A nanobody against a RelE family toxin

The target is a type II toxin-antitoxin system RelE family toxin from Rhodoluna limnophila.

Target sequence: MPQYTVEYRASAQRALLTELPLKIALAAEAFINGPLRENPQRVGKKLGKEFSRLWSARLATYRIIYEIREEQIVIVVVDVRHRAHVYAARRITG

Starting nanobody, numbered sequentially rather than by an antibody scheme: QVQLVESGGGLVQAGGSLRLSCAASGAISSFHAMTWFRQAPGKEREFVAAVMISIDVTTYLPSVKGRFTISRDNAKNTVYLQMSSLKPEDTAVYYCGGRRKDSSSRKSDYEYWGQGTQVTVSS

Folding the sequences together gives this model.
């Protein structure tokens, strides 16, 4: 089974380096490059409605928002945000 | 105890390029991230760029994005800041900083701190 390449949008990069608590940033890094990369459909769920191309995986009170590009075998991590803000339009397109 | 030493600063004409180096005395793989800050006389320290050590994720101050590139060489325990299209407003002392994976510090509280290297951009 081919292993996905992981890409990061600007909002995810800012979250991981400057915005998240260190413990969450480290846990996100480990999850993204382990379970998420190994099976992105298993570890997350599709978001509904206008965000139907996006997926969400749980990490404590945070969520990892990502897109799966099956033809290129790429996961694009869009953001890592608190669960209360998963459907906020801000930064998802960034 | 890991120590950080910046080098590569100097005087350069506007539009020119410089490459700064931040050499660590120990393995940088123990860091979550390393950063560059700068401070001009009479101004507060300003974040410039950061790189996550494990997966090479980066972020930049908006005014330098596209002109500066942060990178790392884990084998040499060194982080770089490639600066191009330099402007007089980039004149500052540039510092590198590091935050270890086992730190309980907030993201703004880097524990490891270099002496700085002066960058002067003349018009």
């Amino acid at each position: 089974m081919p292993q996905y390449t992981v890409e990061y949008r600007a909002s995810a990069q800012r979250a991981l380096l400057t915005e998240l608590p260190l413990k969450i940033a480290l846990a996100a890094e480990a999850f993204i490059n382990g379970p998420l990369r190994e099976n992105p459909q298993r570890v997350g769920k599709k978001l509904g409605k206008e965000f139907s191309r996006l997926w969400s995986a749980r990490l404590a009170t945070y969520r990892i928002i990502y897109e799966i590009r099956e033809e290129q075998i790429v996961i694009v991590v869009v953001d890592v945000r608190h669960r209360a803000h998963v459907y906020a339009a801000r930064r998802i397109t960034g | 105890q890991v120590q950080l030493v910046e080098s590569g600063g100097g005087l350069v004409q506007a539009g020119g390029s410089l490459r700064l180096s931040c050499a660590a005395s120990g393995a940088i793989s123990s860091f979550h991230a390393m950063t560059w800050f700068r401070q001009a006389p009479g101004k507060e320290r300003e974040f410039v760029a950061a790189v996550m050590i494990s997966i090479d994720v980066t972020t930049y101050l908006p005014s330098v994005k596209g002109r500066f590139t942060i990178s790392r060489d884990n084998a040499k325990n060194t982080v770089y800041l490639q600066m191009s299209s330099l402007k007089p407003e980039d004149t500052a002392v540039y510092y590198c900083g590091g935050r270890r994976k086992d730190s309980s510090s907030r993201k703004s509280d880097y524990e490891y701190w270099g002496q700085g290297t002066q960058v002067t951009v003349s018009s």

Every structure and outcome described here is computed, and none is measured.

Round 1. Introducing S54Y into the binder lowers its predicted affinity for the target. In the starting design, Ser54 of CDR2 forms a hydrogen bond with Glu29 on a target helix. Tyrosine also carries a hydroxyl, but holds it much farther from the backbone on a bulky ring, so it probably cannot make the same close contact. The variant has no reliable docked arrangement. The parent sequence, meaning the best design so far, remains the starting one.

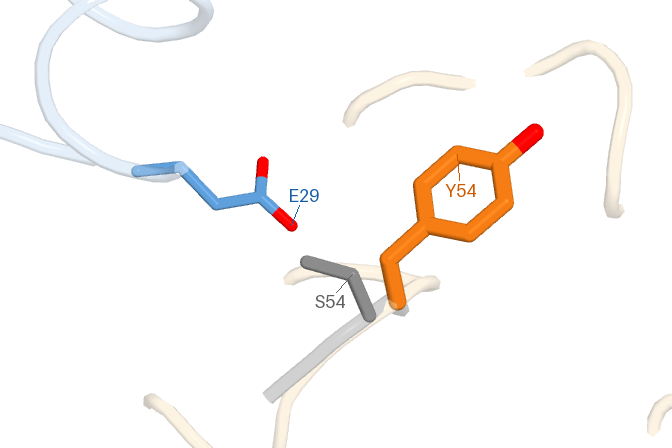
S54Y near target Glu29, with the old side chain in gray, the new one in orange and target residues in blue. Here and below, any dashes link polar atoms that lie close in one sampled model; the discussion ignores those that don't recur across predictions.

Round 2. The I53L+R99K+S105G variant shows much poorer predicted binding. In the parent, Arg99 of CDR3 rests against target Leu22, Ser105 only grazes that leucine, and Ile53 of CDR2 has no consistent partner. Lysine keeps arginine's charge but lacks its flat guanidinium group, while glycine may loosen the loop. The variant cannot be placed with confidence, and the loss cannot be assigned to any one change. All three are dropped.

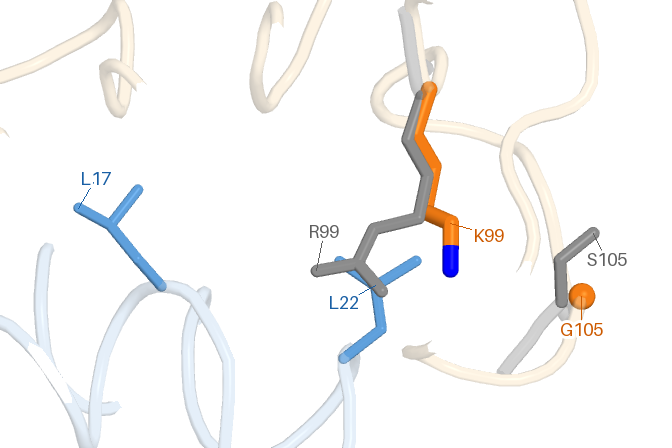
R99K and S105G, shown with target Leu17 and Leu22.

Round 3. The predicted binding outcome for R99F, compared with the parent sequence, is a large loss. Phenylalanine might seem a natural partner for target Leu22, yet the model finds no convincing complex. Arginine offers a long, flexible chain for packing and a tip that donates hydrogen bonds, and a rigid ring may be unable to replace that combination. Arg99 stays.

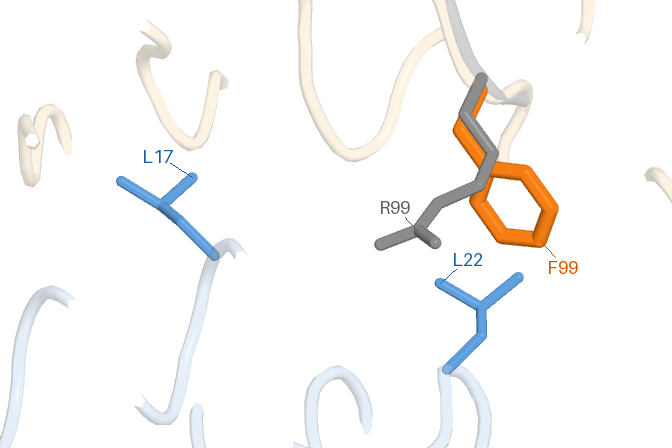
R99F overlaid on the parent's pose, beside target Leu17 and Leu22.

Round 4. The model says V57H greatly weakens the interface with the target. Val57 of CDR2 sits among target Tyr8, on a strand, and Gln13 and Leu17, on a helix. Histidine brings a flat, polar ring to a largely nonpolar site, a likely mismatch in both shape and chemistry. No dependable pose emerges, and the change is discarded.

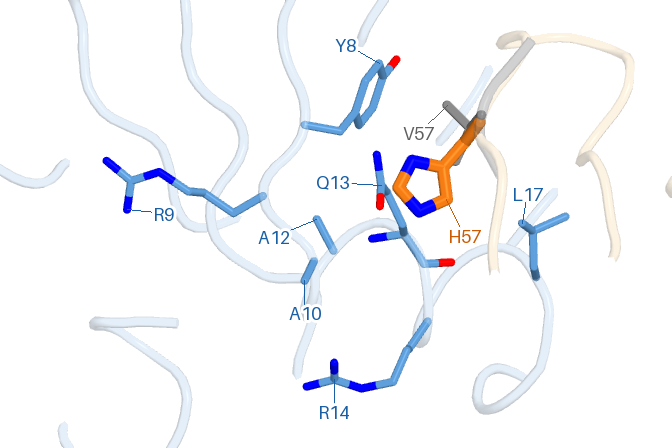
V57H overlaid on the parent's pose, among target residues including Tyr8, Gln13 and Leu17.

Round 5. Introducing H32K into the binder sharply decreases its predicted affinity. His32 of CDR1 lies against target Leu22 and Leu26. Lysine replaces a compact ring with a flexible, charged chain, which is probably a poor cover for two leucines. The variant's position on the target is uncertain, and the parent keeps His32.

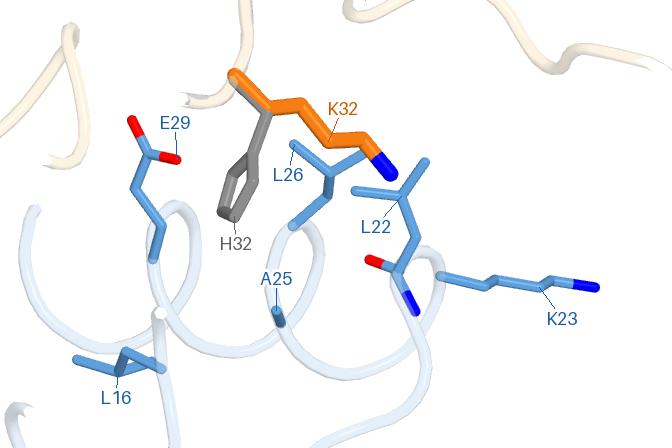
H32K overlaid on the parent's pose, near target Leu22, Ala25, Leu26 and Glu29.

Round 6. The V57I variant shows better predicted binding. Isoleucine preserves valine's contacts with target Tyr8, Gln13 and Leu17 and also reaches Leu16. Next door, the backbone of binder Thr58 gains a hydrogen bond to target Gln13. One extra carbon on the same branched, nonpolar frame appears to fill the site more completely and settle this stretch of CDR2 against the helix. This variant becomes the parent sequence.

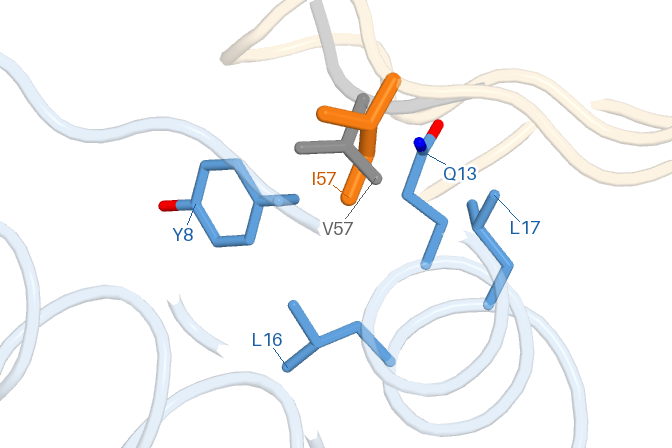
V57I with target Tyr8, Gln13, Leu16 and Leu17.

Round 7. For Y110N, the computed outcome against the new parent is a large loss. Tyr110 of CDR3 makes a hydrogen bond to the backbone of target Leu17. Asparagine can form hydrogen bonds too, but it is probably too short to deliver one to the same spot. The model cannot settle on a binding mode, and Tyr110 is retained.

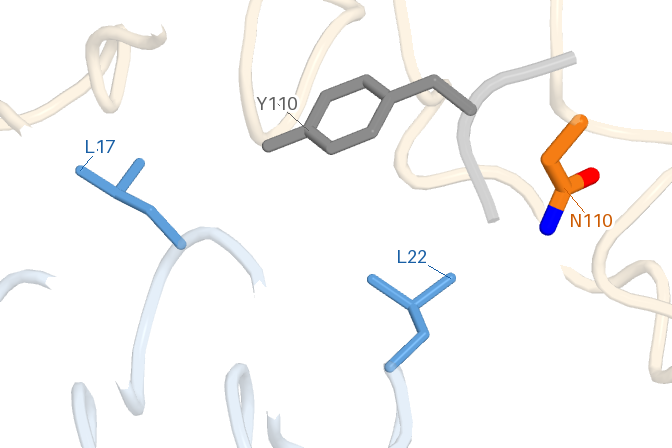
Y110N overlaid on the parent's pose, with target Leu17 and Leu22.

Round 8. According to the model, Y110W weakens the interface. Tryptophan packs against target Leu17 and Thr18, but tyrosine's hydrogen bond to the Leu17 backbone disappears, as does the bond from binder Thr58 to target Gln13. Together with the asparagine result, this suggests that the position needs both an aromatic ring's reach and a well-placed hydroxyl. The parent is unchanged.

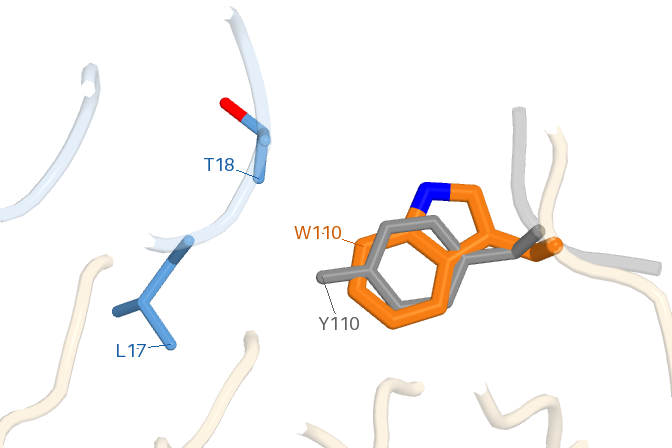
Y110W beside target Leu17 and Thr18.

Round 9. Introducing K101R into the binder increases its predicted affinity. Lys101 of CDR3 only brushes target Leu22 and Leu26, whereas Arg101 lies against Leu26 and forms a salt bridge with Glu29. Both side chains are positive, so the advantage probably comes from geometry: arginine reaches farther, and its broad tip pairs well with a carboxylate. K101R is carried forward.

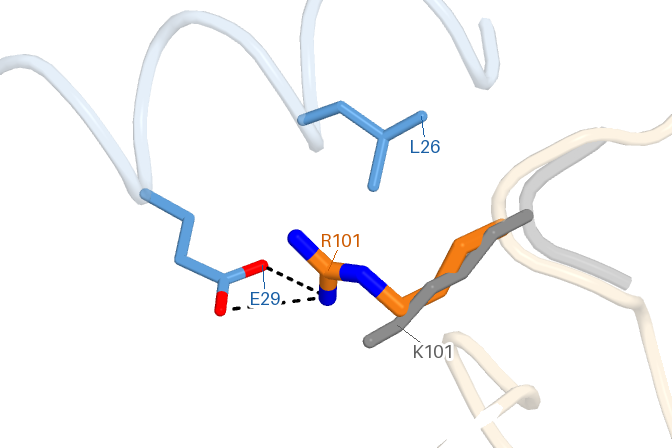
K101R with target Leu26 and Glu29.

Round 10. The I28L+D56G+S108N variant shows improved binding in the prediction. Binder positions 28 in CDR1 and 56 in CDR2 make no sustained target contact before or after. In CDR3, Ser108 is likewise unengaged, while Asn108 comes lightly against target Glu19, Leu20, Pro21 and Leu22, around a short loop. Such faint contacts do not clearly explain the gain, and effects on the binder's own loop shapes are also possible. No change can be credited alone, and all three enter the parent sequence.

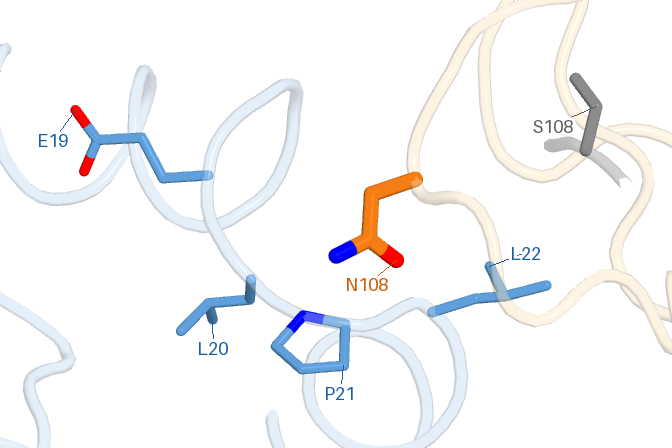
S108N near target Glu19, Leu20, Pro21 and Leu22, with the earlier binder overlaid on the new pose.

Round 11. The predicted outcome for R100W, relative to the parent sequence, is a loss. Arg100 of CDR3 makes only glancing contact with target Leu22, and tryptophan does no more. Elsewhere, the backbone hydrogen bond from binder Thr58 to target Gln13 is lost. The local contacts do not account for this, although the large ring may shift how the binder sits. Arg100 stays.

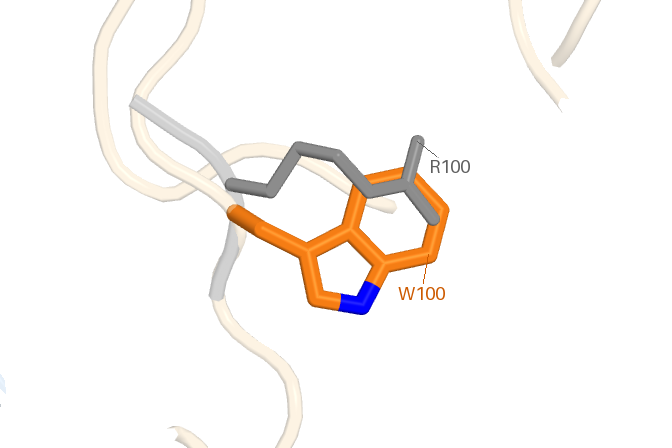
R100W, with no target residue close enough to be drawn.

Round 12. The model says V51Y+T58W+T59I severely weakens the interface. In the parent's CDR2, Val51 skims target Leu17, Thr58 bonds through its backbone to Gln13, and Thr59 rests on Arg14 and Leu17. Two large aromatics and the loss of two threonine hydroxyls could distort this closely fitted segment. With no trustworthy pose and no single-change variants, the cause remains unresolved, and the set is dropped.

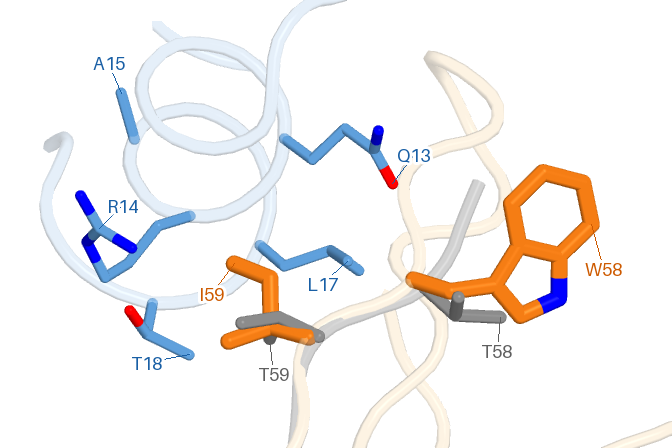
T58W and T59I overlaid on the parent's pose, near target Gln13, Arg14, Leu17 and Thr18.

Round 13. Introducing I55L+S103T+N108D into the binder reduces its predicted affinity. Ile55 of CDR2 packs against target Tyr8, but Leu55 meets Asn33 instead. In CDR3, Thr103 turns serine's light touch on target Leu22 into packing with Leu22 and Lys23, while Asp108 gives up asparagine's faint contacts around Glu19. Leaving Tyr8, or placing a negative charge near Glu19, could outweigh the added packing, but these effects are not separated. None of the changes is kept.

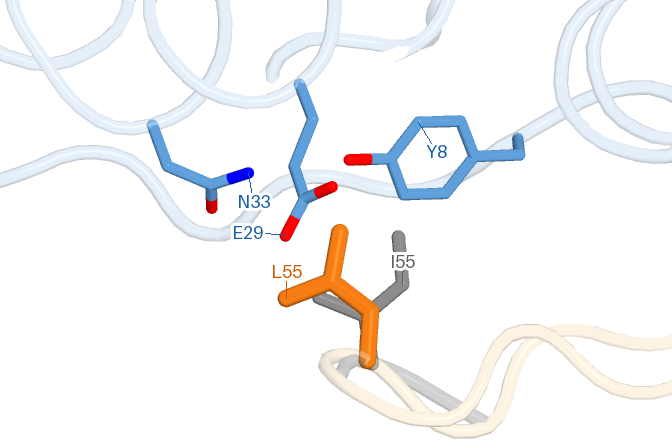
I55L with target Tyr8, Glu29 and Asn33.

Round 14. The I57V variant shows poorer predicted binding. In the current parent, Ile57 contacts target Tyr8, Gln13 and Leu16, whereas valine contacts Tyr8 and Leu17. Binder Thr58 loses its bond to Gln13, and framework Phe47 no longer packs against target Thr18. This reversal supports the reading of round 6, in which isoleucine's extra carbon seems to help seat a wider part of the binder. Ile57 remains.

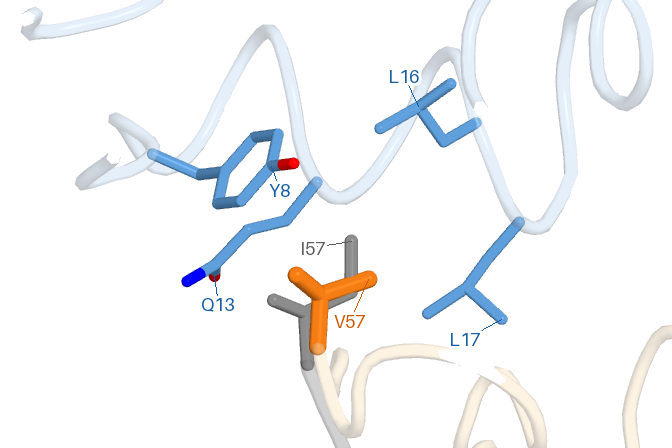
I57V among target Tyr8, Gln13, Leu16 and Leu17.

Round 15. For H32F, the computed binding outcome against the parent sequence is a gain. His32 at this stage packs against target Leu22 and Leu26 and forms a hydrogen bond to the Leu16 backbone. Phenylalanine gives up that bond, keeps both leucine contacts and extends along the helix to Ala25 and Glu29. Given the result with lysine, this patch appears to value a broad nonpolar face over a polar group. H32F joins the parent sequence.

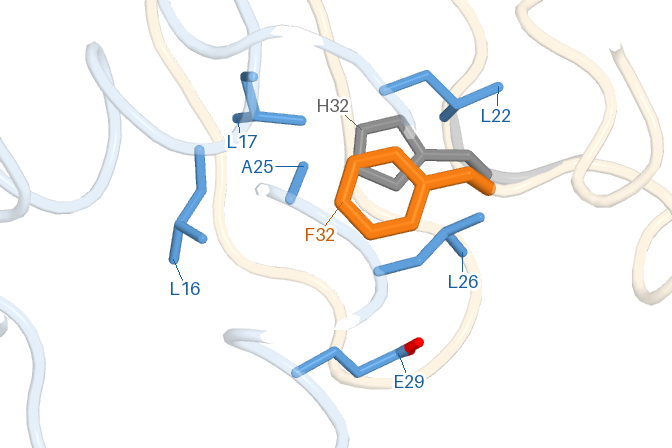
H32F with target Leu16, Leu22, Ala25, Leu26 and Glu29.

Round 16. The model indicates that T58Y+R101K+Y110G greatly weakens the interface. The changes touch three polar links in the parent: binder Thr58 to target Gln13, Arg101 to Glu29, and Tyr110 to the Leu17 backbone. No credible complex is found. Earlier rounds make the replacement of Arg101 and Tyr110 plausible causes, but the share of each change is unknown. The parent is retained.

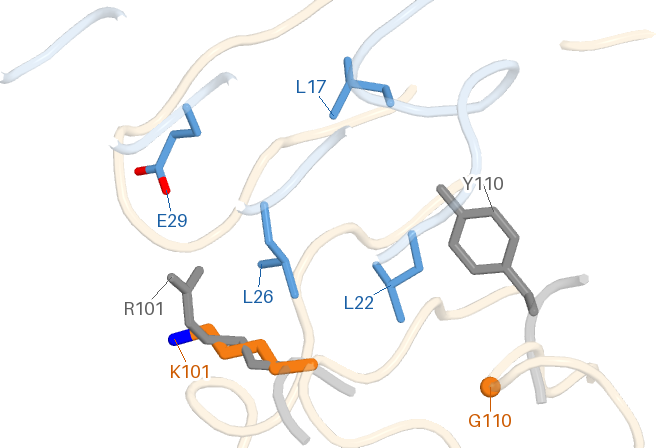
R101K and Y110G, shown with target Leu17, Leu22, Leu26 and Glu29.

The best design overall is the one from round 15, which carries I28L+H32F+D56G+V57I+K101R+S108N. Its interface is modelled with confidence, and its predicted binding is far better than that of the starting nanobody.

Final sequence: QVQLVESGGGLVQAGGSLRLSCAASGALSSFFAMTWFRQAPGKEREFVAAVMISIGITTYLPSVKGRFTISRDNAKNTVYLQMSSLKPEDTAVYYCGGRRRDSSSRKNDYEYWGQGTQVTVSS

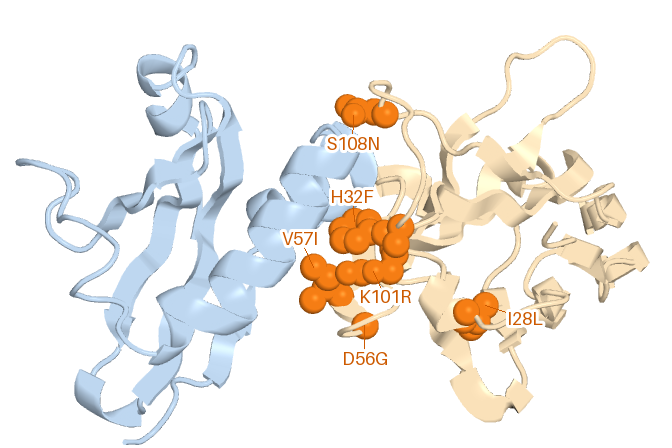
The whole final complex, with the target in pale blue, the binder in pale orange and side chains that differ from the start as orange spheres.

The predictions favor a binder that covers this target's nonpolar, mostly helical surface with closely fitted side chains. A nonpolar aromatic at binder position 32 suits target Leu22, Ala25 and Leu26. A branched aliphatic at 57, with isoleucine preferred to valine, suits the site by Tyr8 and Gln13. In the final model, binder Ile55 also covers Tyr8, while Ala50, Met52 and Thr59 surround target Leu17 and Phe47 meets Thr18.

Polar groups are favored where their reach matches a partner. Target Glu29 takes a hydrogen bond from the small binder Ser54 and a salt bridge from the long Arg101. The target backbone at Leu17, Glu19 and Leu20 bonds to binder Tyr110, Asn108 and Arg99, respectively, with Arg99 also packing against Leu22. The backbone bond from binder Thr58 to target Gln13 looks worth preserving, since it vanishes in several variants predicted to bind less well.

The predictions argue against lysine at binder position 32, histidine at 57, and large aromatics at 54, 99 or 100. They also disfavor trading Arg101 for lysine, or Tyr110 for a residue that cannot place a hydrogen-bonding group where its hydroxyl sits.